# Reshaping a minibinder for a Kribbella ABM domain-containing protein

Our target was an ABM domain-containing protein from Kribbella.

Target sequence: METFEVRIAGFADVDEALAMQETVARVLCPEQEHNGPCEVPWGFSVDGPDQLVLGIYATAEKAASVVEDVRPAVEPREVTLMNGTPGRFDELADQYRIEHPAR

Starting minibinder: SIKEAVFRILLGLLERFKEYYDDPEAFNELKEAADILEKSYDGSNEEFMNAAFKFYSIFKKRSKKNKKKKEIPGESAFRALIAAKKELEAQQ

Here is the predicted structure of the unmutated complex.
């Protein structure tokens, strides 16, 4: 399990990038209120005026699956998978541990 | 610890609020709530979690009132707070 960043580029400004958050959140967590837990911890950030950054804590295999689920939802925007930036989404691992206590 | 994890999760929301909104009054209210949460670290589990939920309640209220921008999706962090409360109760 590692932190990954799914980076979505091609926004005209930061407000357009922020408006995409709900669309991406529904890909990760289709049922807001009455679902079981979303499978991965996630959070959003922005990089400069033109990128939305989705942080996730997942296996490499699951991270790749997330990218392929997100890609059609945000077309024609470019989607890139990257390793997590140290210090940026460190809380996602904490969230996973809280939600999956050791047995 | 679970309290340390909760504190870091909520500081993440504070950072996102600062990135997303130009709202210094709301940001200062959230910072004050974070300071109270930090001071409750050595208190009871109930006192700490009450402070954590208070922070989240302020976060949600201030995000909703920002008419210029979309509300920050906070349900992932809220789910973590619910799980943390259950784990702290189970340890007693």
């Amino acid at each position: 399990m590692e932190t990954f960043e799914v980076r979505i580029a091609g926004f005209a400004d930061v407000d357009e990038a922020l408006a995409m958050q709900e669309t991406v959140a529904r890909v990760l967590c289709p049922e807001q209120e009455h679902n079981g837990p979303c499978e991965v911890p996630w959070g959003f950030s922005v990089d400069g005026p033109d990128q939305l950054v989705l942080g996730i804590y997942a296996t490499a295999e699951k991270a790749a699956s997330v990218v392929e689920d997100v890609r059609p939802a945000v077309e024609p925007r470019e989607v890139t998978l990257m390793n997590g930036t140290p210090g940026r989404f460190d809380e996602l691992a904490d969230q996973y541990r809280i939600e999956h206590p050791a047995r | 610890s679970i309290k340390e994890a909760v504190f870091r999760i909520l500081l993440g929301l504070l950072e996102r609020f600062k990135e997303y909104y130009d709202d210094p009054e709301a940001f200062n209210e959230l910072k004050e709530a974070a300071d109270i949460l930090e001071k409750s670290y050595d208190g009871s589990n109930e006192e700490f979690m009450n402070a954590a939920f208070k922070f989240y309640s302020i976060f949600k209220k201030r995000s909703k009132k920002n008419k210029k921008k979309k509300e920050i999706p906070g349900e992932s962090a809220f789910r973590a707070l619910i799980a943390a409360k259950k784990e702290l109760e189970a340890q007693q």

Every structure and every verdict on binding here came from computational prediction, and none from measurement.

## The binder's loop and flanking helices

We began with K70H and E87Q, a pair that was predicted to be beneficial. In the binder's loop, Lys70 had rested against the target's Ala19, and the histidine ring reached Leu18 as well. On helix 4, Gln87 kept the contact with the target's Pro101 and added a hydrogen bond to the backbone of its Ile98, something an amide can donate and a carboxylate cannot. Binder Lys69 lost its salt bridge to target Asp15. Either mutation could have supplied the gain, and both went forward in the new parent.

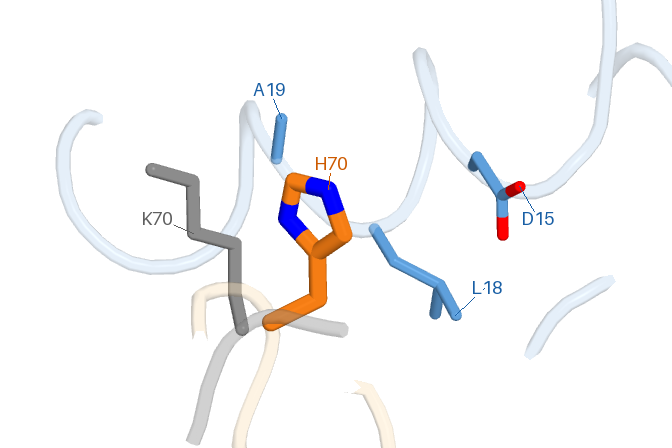
K70H beside target Asp15, Leu18 and Ala19, with the old side chain in gray, the new one in orange and target residues in blue. The close-ups each come from a single predicted structure, whose polar contacts are dashed; the discussion ignores those that don't recur across predictions.

The mutant carrying A5H, I9L, G12W and R79K underperformed badly in silico. In the parent, Ala5 and Ile9 of helix 1 lay against the target's Asp94, Gln95 and Ile98, Gly12 grazed its Glu91, and Arg79 met its Gly36. The mutant had no reliable pose to inspect. A tryptophan in place of glycine might have crowded the interface, but we could not single it out.

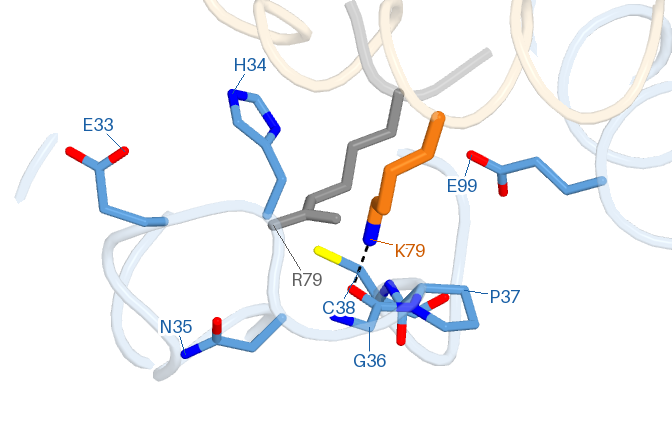
R79K near the target stretch from Glu33 to Cys38, and Glu99.

E19Y, on helix 1, was expected to reduce affinity. The glutamate had hydrogen-bonded to Ser45 on a target strand, whereas the tyrosine leaned on the neighboring Val46. Binder Tyr20 also lost its hold on target Gln21. Ring packing was apparently a poor exchange for these polar contacts, so Glu19 stayed.

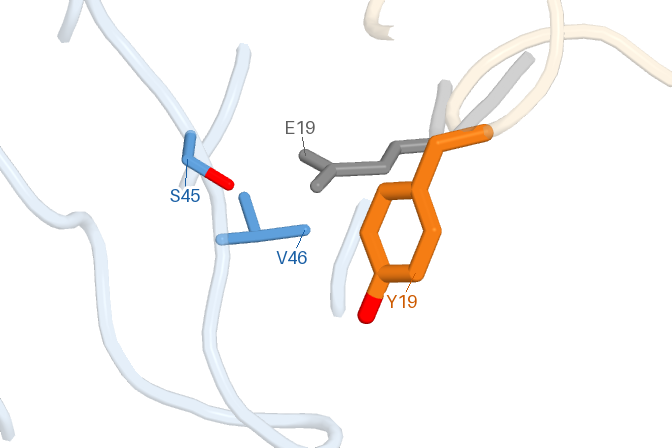
E19Y beside target Ser45 and Val46.

Back in the loop, K67S was predicted to be neutral. Serine gave up the lysine's salt bridge with target Asp15, and binder Tyr20 lost a hydrogen bond to the backbone of target Phe44. A salt bridge on an exposed loop competes with water, which may be why this one seemed dispensable. We kept the parent.

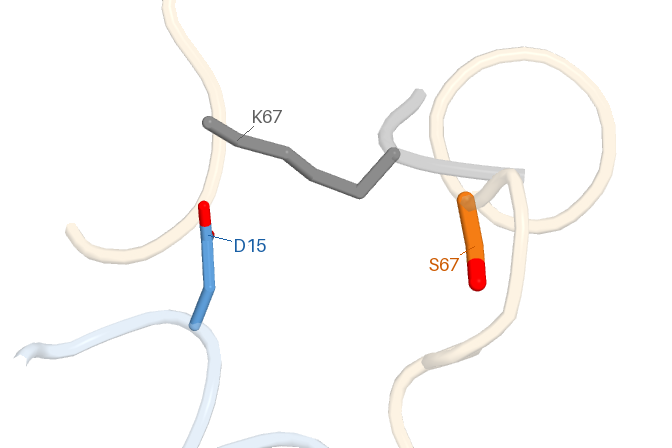
K67S with target Asp15.

Together, R8D, K67R, R79M and Q87M were predicted to be strongly deleterious. Binder Arg8 had paired with target Asp94, so R8D put an acid opposite an acid. Arg67 preserved the charge that had faced target Asp15, while the methionines replaced polar side chains at the target's Gly36 and Ile98 backbone. No dependable pose emerged, leaving the cause unresolved, and the mutant was dropped.

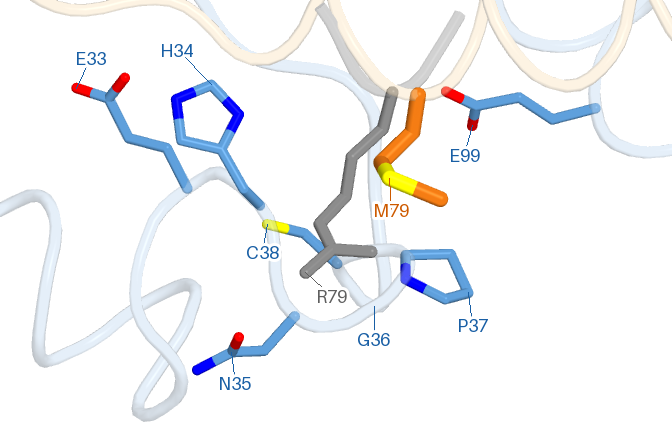
R79M near target Glu33 through Cys38, and Glu99.

A77S, on helix 4, underperformed the parent in silico. Alanine and serine both only brushed target Gln95, so the contacts offered no explanation. Serine favors a helix less than alanine does, and that may have mattered. Ala77 stayed.

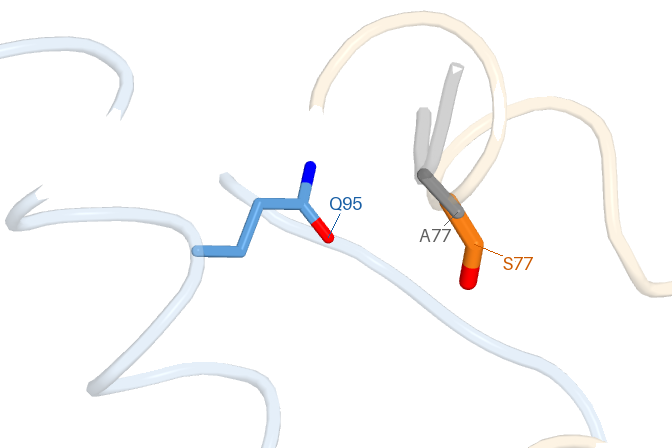
A77S next to target Gln95.

P73A was expected to enhance affinity. This loop proline had sat against the target's Gln21, Trp42 and Phe44, yet the alanine only skimmed Gln21. The gains appeared elsewhere: binder Arg16 reached the target's Phe44 backbone and Phe89, and binder Lys68 paired with its Glu22, although Tyr20 and His70 on the binder shed some packing. Removing the rigid ring may have let the loop and its neighbors settle differently. This mutant became the parent.

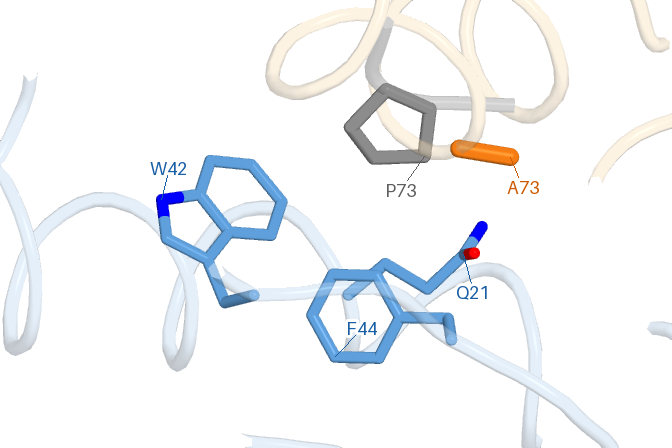
P73A facing target Gln21, Trp42 and Phe44.

## Helix 1 and its surroundings

Combining R8K, R16I, K69E and F78Q was predicted to be severely deleterious. Lys8 maintained the salt bridge to target Asp94, and neither residue at binder position 78 made steady contact. But Arg16 had bonded to the backbones of the target's Phe44 and Arg88 and paired with its Glu91, while isoleucine hardly reached Phe44. Glu69 forfeited the salt bridge to target Asp15, which binder Lys67 picked up. Losing the arginine's network was a plausible cause, though untested alone. None of the four was kept.

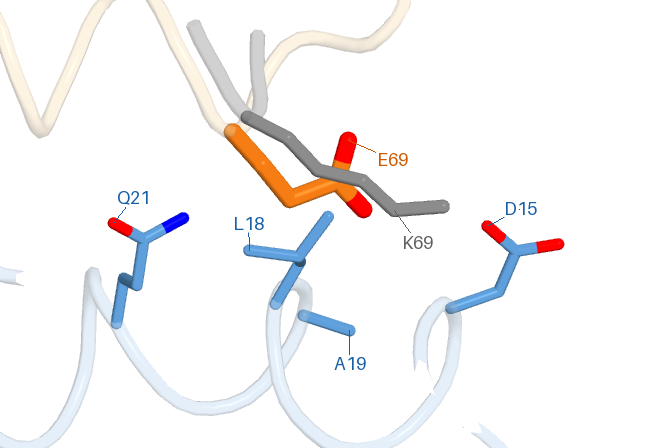
K69E with target Asp15, Leu18, Ala19 and Gln21.

The mutant with Y20I, E32K, D35E and E71P outperformed the parent in silico. Tyr20 had touched the target's Val14 and Val46 and bonded to the Val46 backbone. Isoleucine instead nestled against Leu18, Ser45 and Val46, a largely nonpolar patch suited to a branched hydrocarbon. In the loop, Pro71 made a backbone hydrogen bond to target Gln21, where the glutamate had made no lasting contact. The two helix 2 positions stayed clear of the target.

Nearby, binder Glu19 gained a salt bridge to target Arg88, while binder Arg16 drew near that same positive charge and lost its bond to the target's Phe44 backbone. We could not divide the credit, and all four mutations entered the parent.

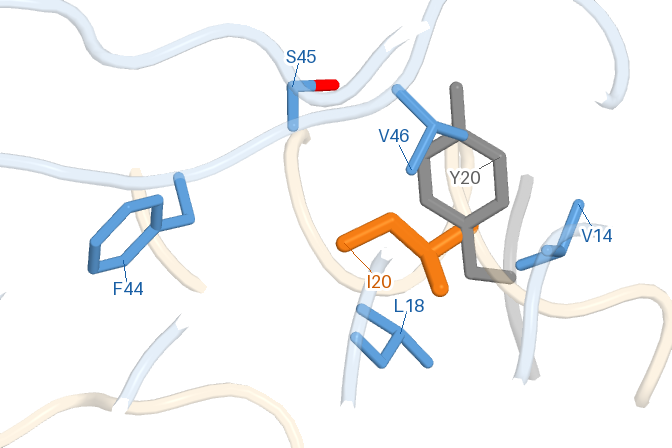
Y20I, with the old binder laid onto the new pose, among target Val14, Leu18, Phe44, Ser45 and Val46.

E38R was predicted to be neutral. Neither side chain at this helix 2 position engaged the target, which probably explained why reversing the charge mattered so little. It was not adopted.

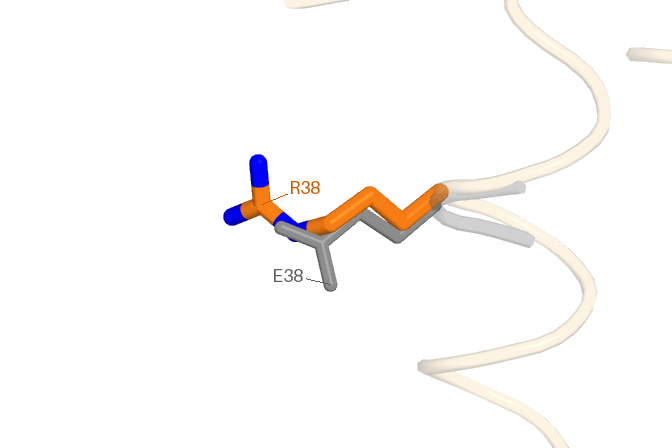
E38R, with no target residue close enough to be drawn.

Next came R8D, E19Y, I20V and K86H, together expected to reduce affinity. Asp8 turned a salt bridge with target Asp94 into a meeting of like charges. Tyr19 traded the bonds to the target's Ser45 and Arg88 for contact with Val46, and the shorter Val20 reached only its Leu18. Binder position 86 remained out of contact. Any of the first three could have contributed, and the parent stood.

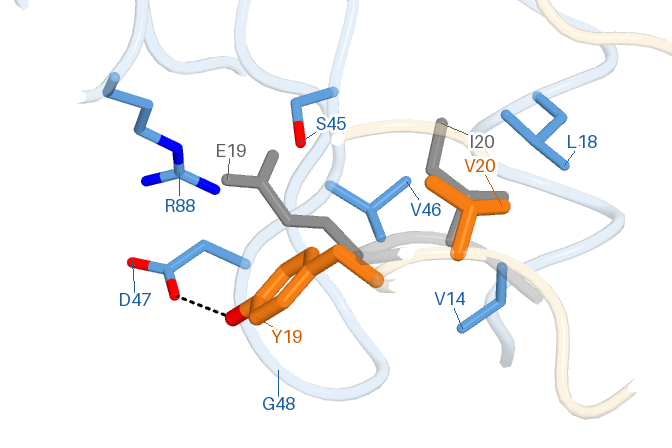
I20V and E19Y near target Leu18, Ser45, Val46 and Arg88.

Pairing E19Y with A73F also underperformed in silico. Tyr19 again gave up the target's Ser45 and Arg88. In this parent, Ala73 fitted against the target's Gln21, Trp42 and Phe44, with a backbone hydrogen bond to Gln21, and phenylalanine retained only Phe44. The ring may have been too bulky, but E19Y had already fared poorly alone, so the cost of A73F was uncertain. Both were discarded.

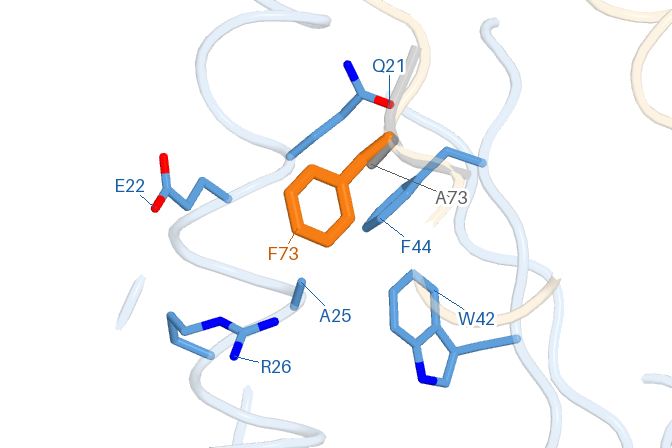
A73F near target Gln21, Arg26, Trp42 and Phe44.

On its own, E19W was expected to reduce affinity sharply. Tryptophan found no stable partner, the bonds to the target's Ser45 and Arg88 vanished, and binder Ile20 slipped off target Val46. A few new contacts elsewhere evidently did not compensate. As with tyrosine, the inference was that this site preferred a hydrogen-bonding acid to an aromatic ring. Glu19 remained.

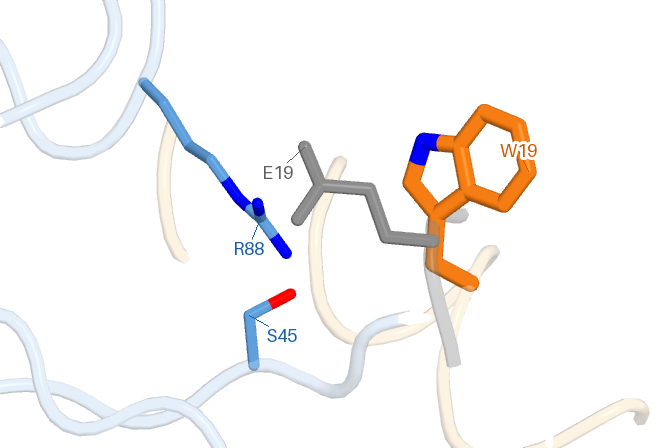
E19W with target Ser45 and Arg88.

For A5R, the prediction was neutral. Arginine preserved the alanine's contacts with the target's Asp94 and Ile98 and added a salt bridge to Asp94, but it also lay against the target's Arg97. Attraction and repulsion may have cancelled, and we stayed with alanine.

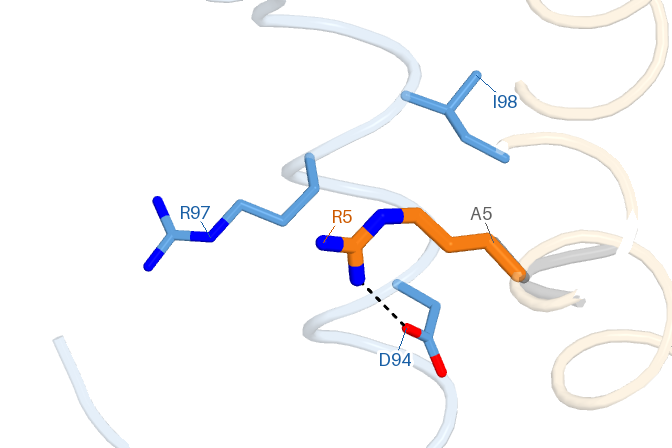
A5R beside target Asp94, Arg97 and Ile98.

## Along helix 4

F78T with A84V underperformed by a wide margin in silico. Phe78 by now rested on the target's His34, whereas threonine only grazed Glu33. Val84 touched target Ile98 just as alanine had. Farther away, the binder's Ile20, Tyr21 and His70 lost packing on the target's Val46 or Leu18. The missing ring could have mattered, as could placing two beta-branched residues in a helix. Neither was retained.

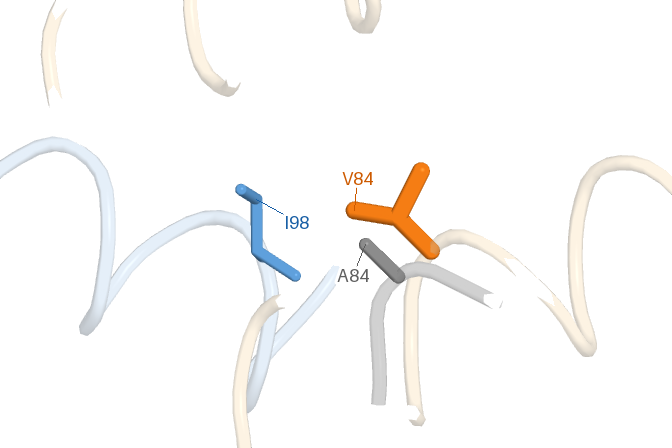
A84V against target Ile98.

The set E19M, K68Q, A80G and Q87Y was predicted to be highly deleterious. Met19 lacked the glutamate's bonds to the target's Ser45 and Arg88, and Gln68 lost a marginal contact with its Asp15. Gly80 made a backbone hydrogen bond to target Glu99 but surrendered the alanine's packing on Gln95 and Glu99. Tyr87 lay on target Pro101 without the hydrogen bond to the Ile98 backbone. With several contacts gone at once, no single mutation could be blamed, and the parent was unchanged.

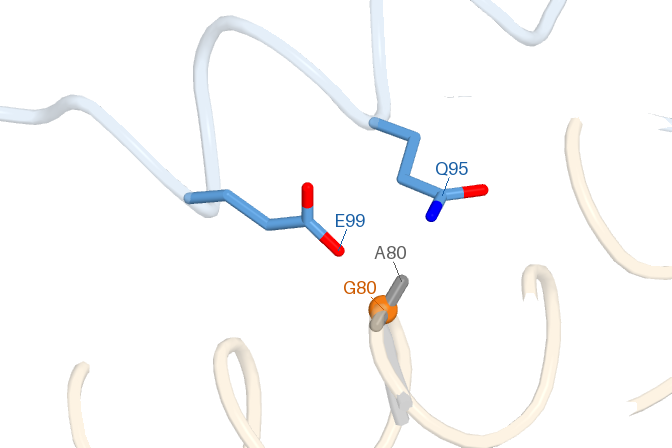
A80G with target Gln95 and Glu99.

E75Q plus A77G was expected to reduce affinity greatly. Glu75 had formed a salt bridge with target Arg26 while lying against Trp42; the uncharged glutamine lost the bridge and scarcely met the ring. Gly77, like alanine, only brushed target Gln95, but glycine tends to loosen a helix, echoing the possible trouble with serine there. Both effects may have contributed, and we set the mutant aside.

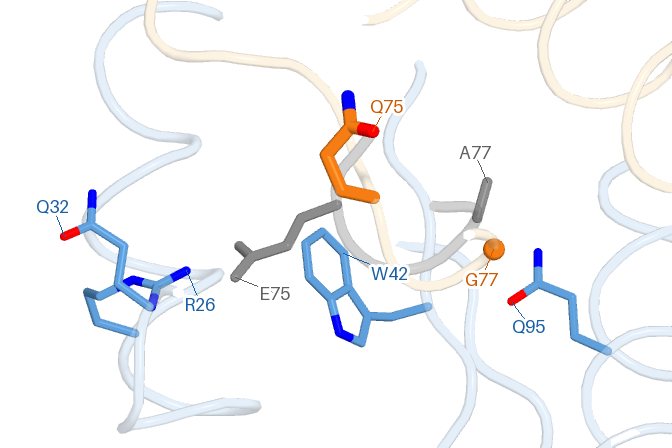
E75Q and A77G with target Arg26, Gln32, Trp42 and Gln95.

## The interface as a whole

The best design carried Y20I, E32K, D35E, K70H, E71P, P73A and E87Q. It far outperformed the starting minibinder in silico, and its interface was predicted with confidence.

Final sequence: SIKEAVFRILLGLLERFKEIYDDPEAFNELKKAAEILEKSYDGSNEEFMNAAFKFYSIFKKRSKKNKKKHPIAGESAFRALIAAKKQLEAQQ

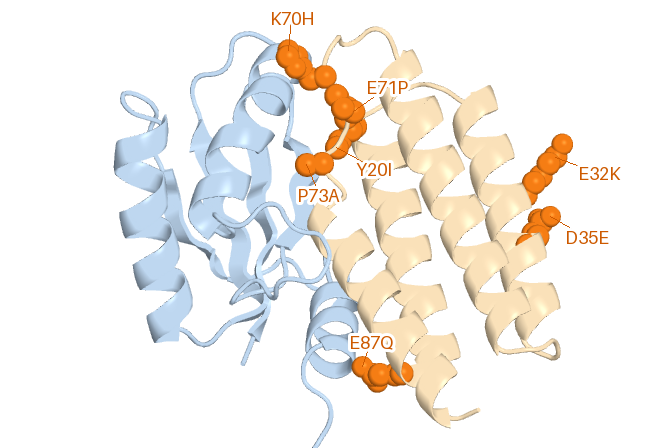
The final complex, with the target in pale blue, the binder in pale orange and side chains that differ from the start as orange spheres.

So what did this target want from a binder? On helix 1, the predictions favored a positive residue at position 8 for the target's Asp94, Arg16 for its Glu91 and Phe89, and a branched hydrophobe, Ile20, for its Leu18 and Val46. The clearest preference was for Glu19, facing the target's Ser45 and Arg88. In the loop, they favored a small Ala73 beside the target's Trp42 and Phe44, along with His70 on its Leu18 and Ala19 and Pro71 at its Gln21.

On helix 4, the favored design set Glu75 against the target's Arg26, Ser76 against its Trp42 and Gln95, Phe78 on its His34, and Arg79 along the backbone of its Glu33 and Gly36. Alanines at binder positions 80, 83 and 84 allowed a close approach to the target's Ile98 and Glu99, with Gln87 bonding to the Ile98 backbone. Many of these preferences rested on grouped mutations or on modelled contacts alone.

The predictions argued most directly against aromatic rings at binder position 19 and serine at 77. More tentatively, they disfavored an acid opposite the target's Asp94, loss of the charges at binder positions 16 and 75, and glycine or beta-branched substitutions in helix 4.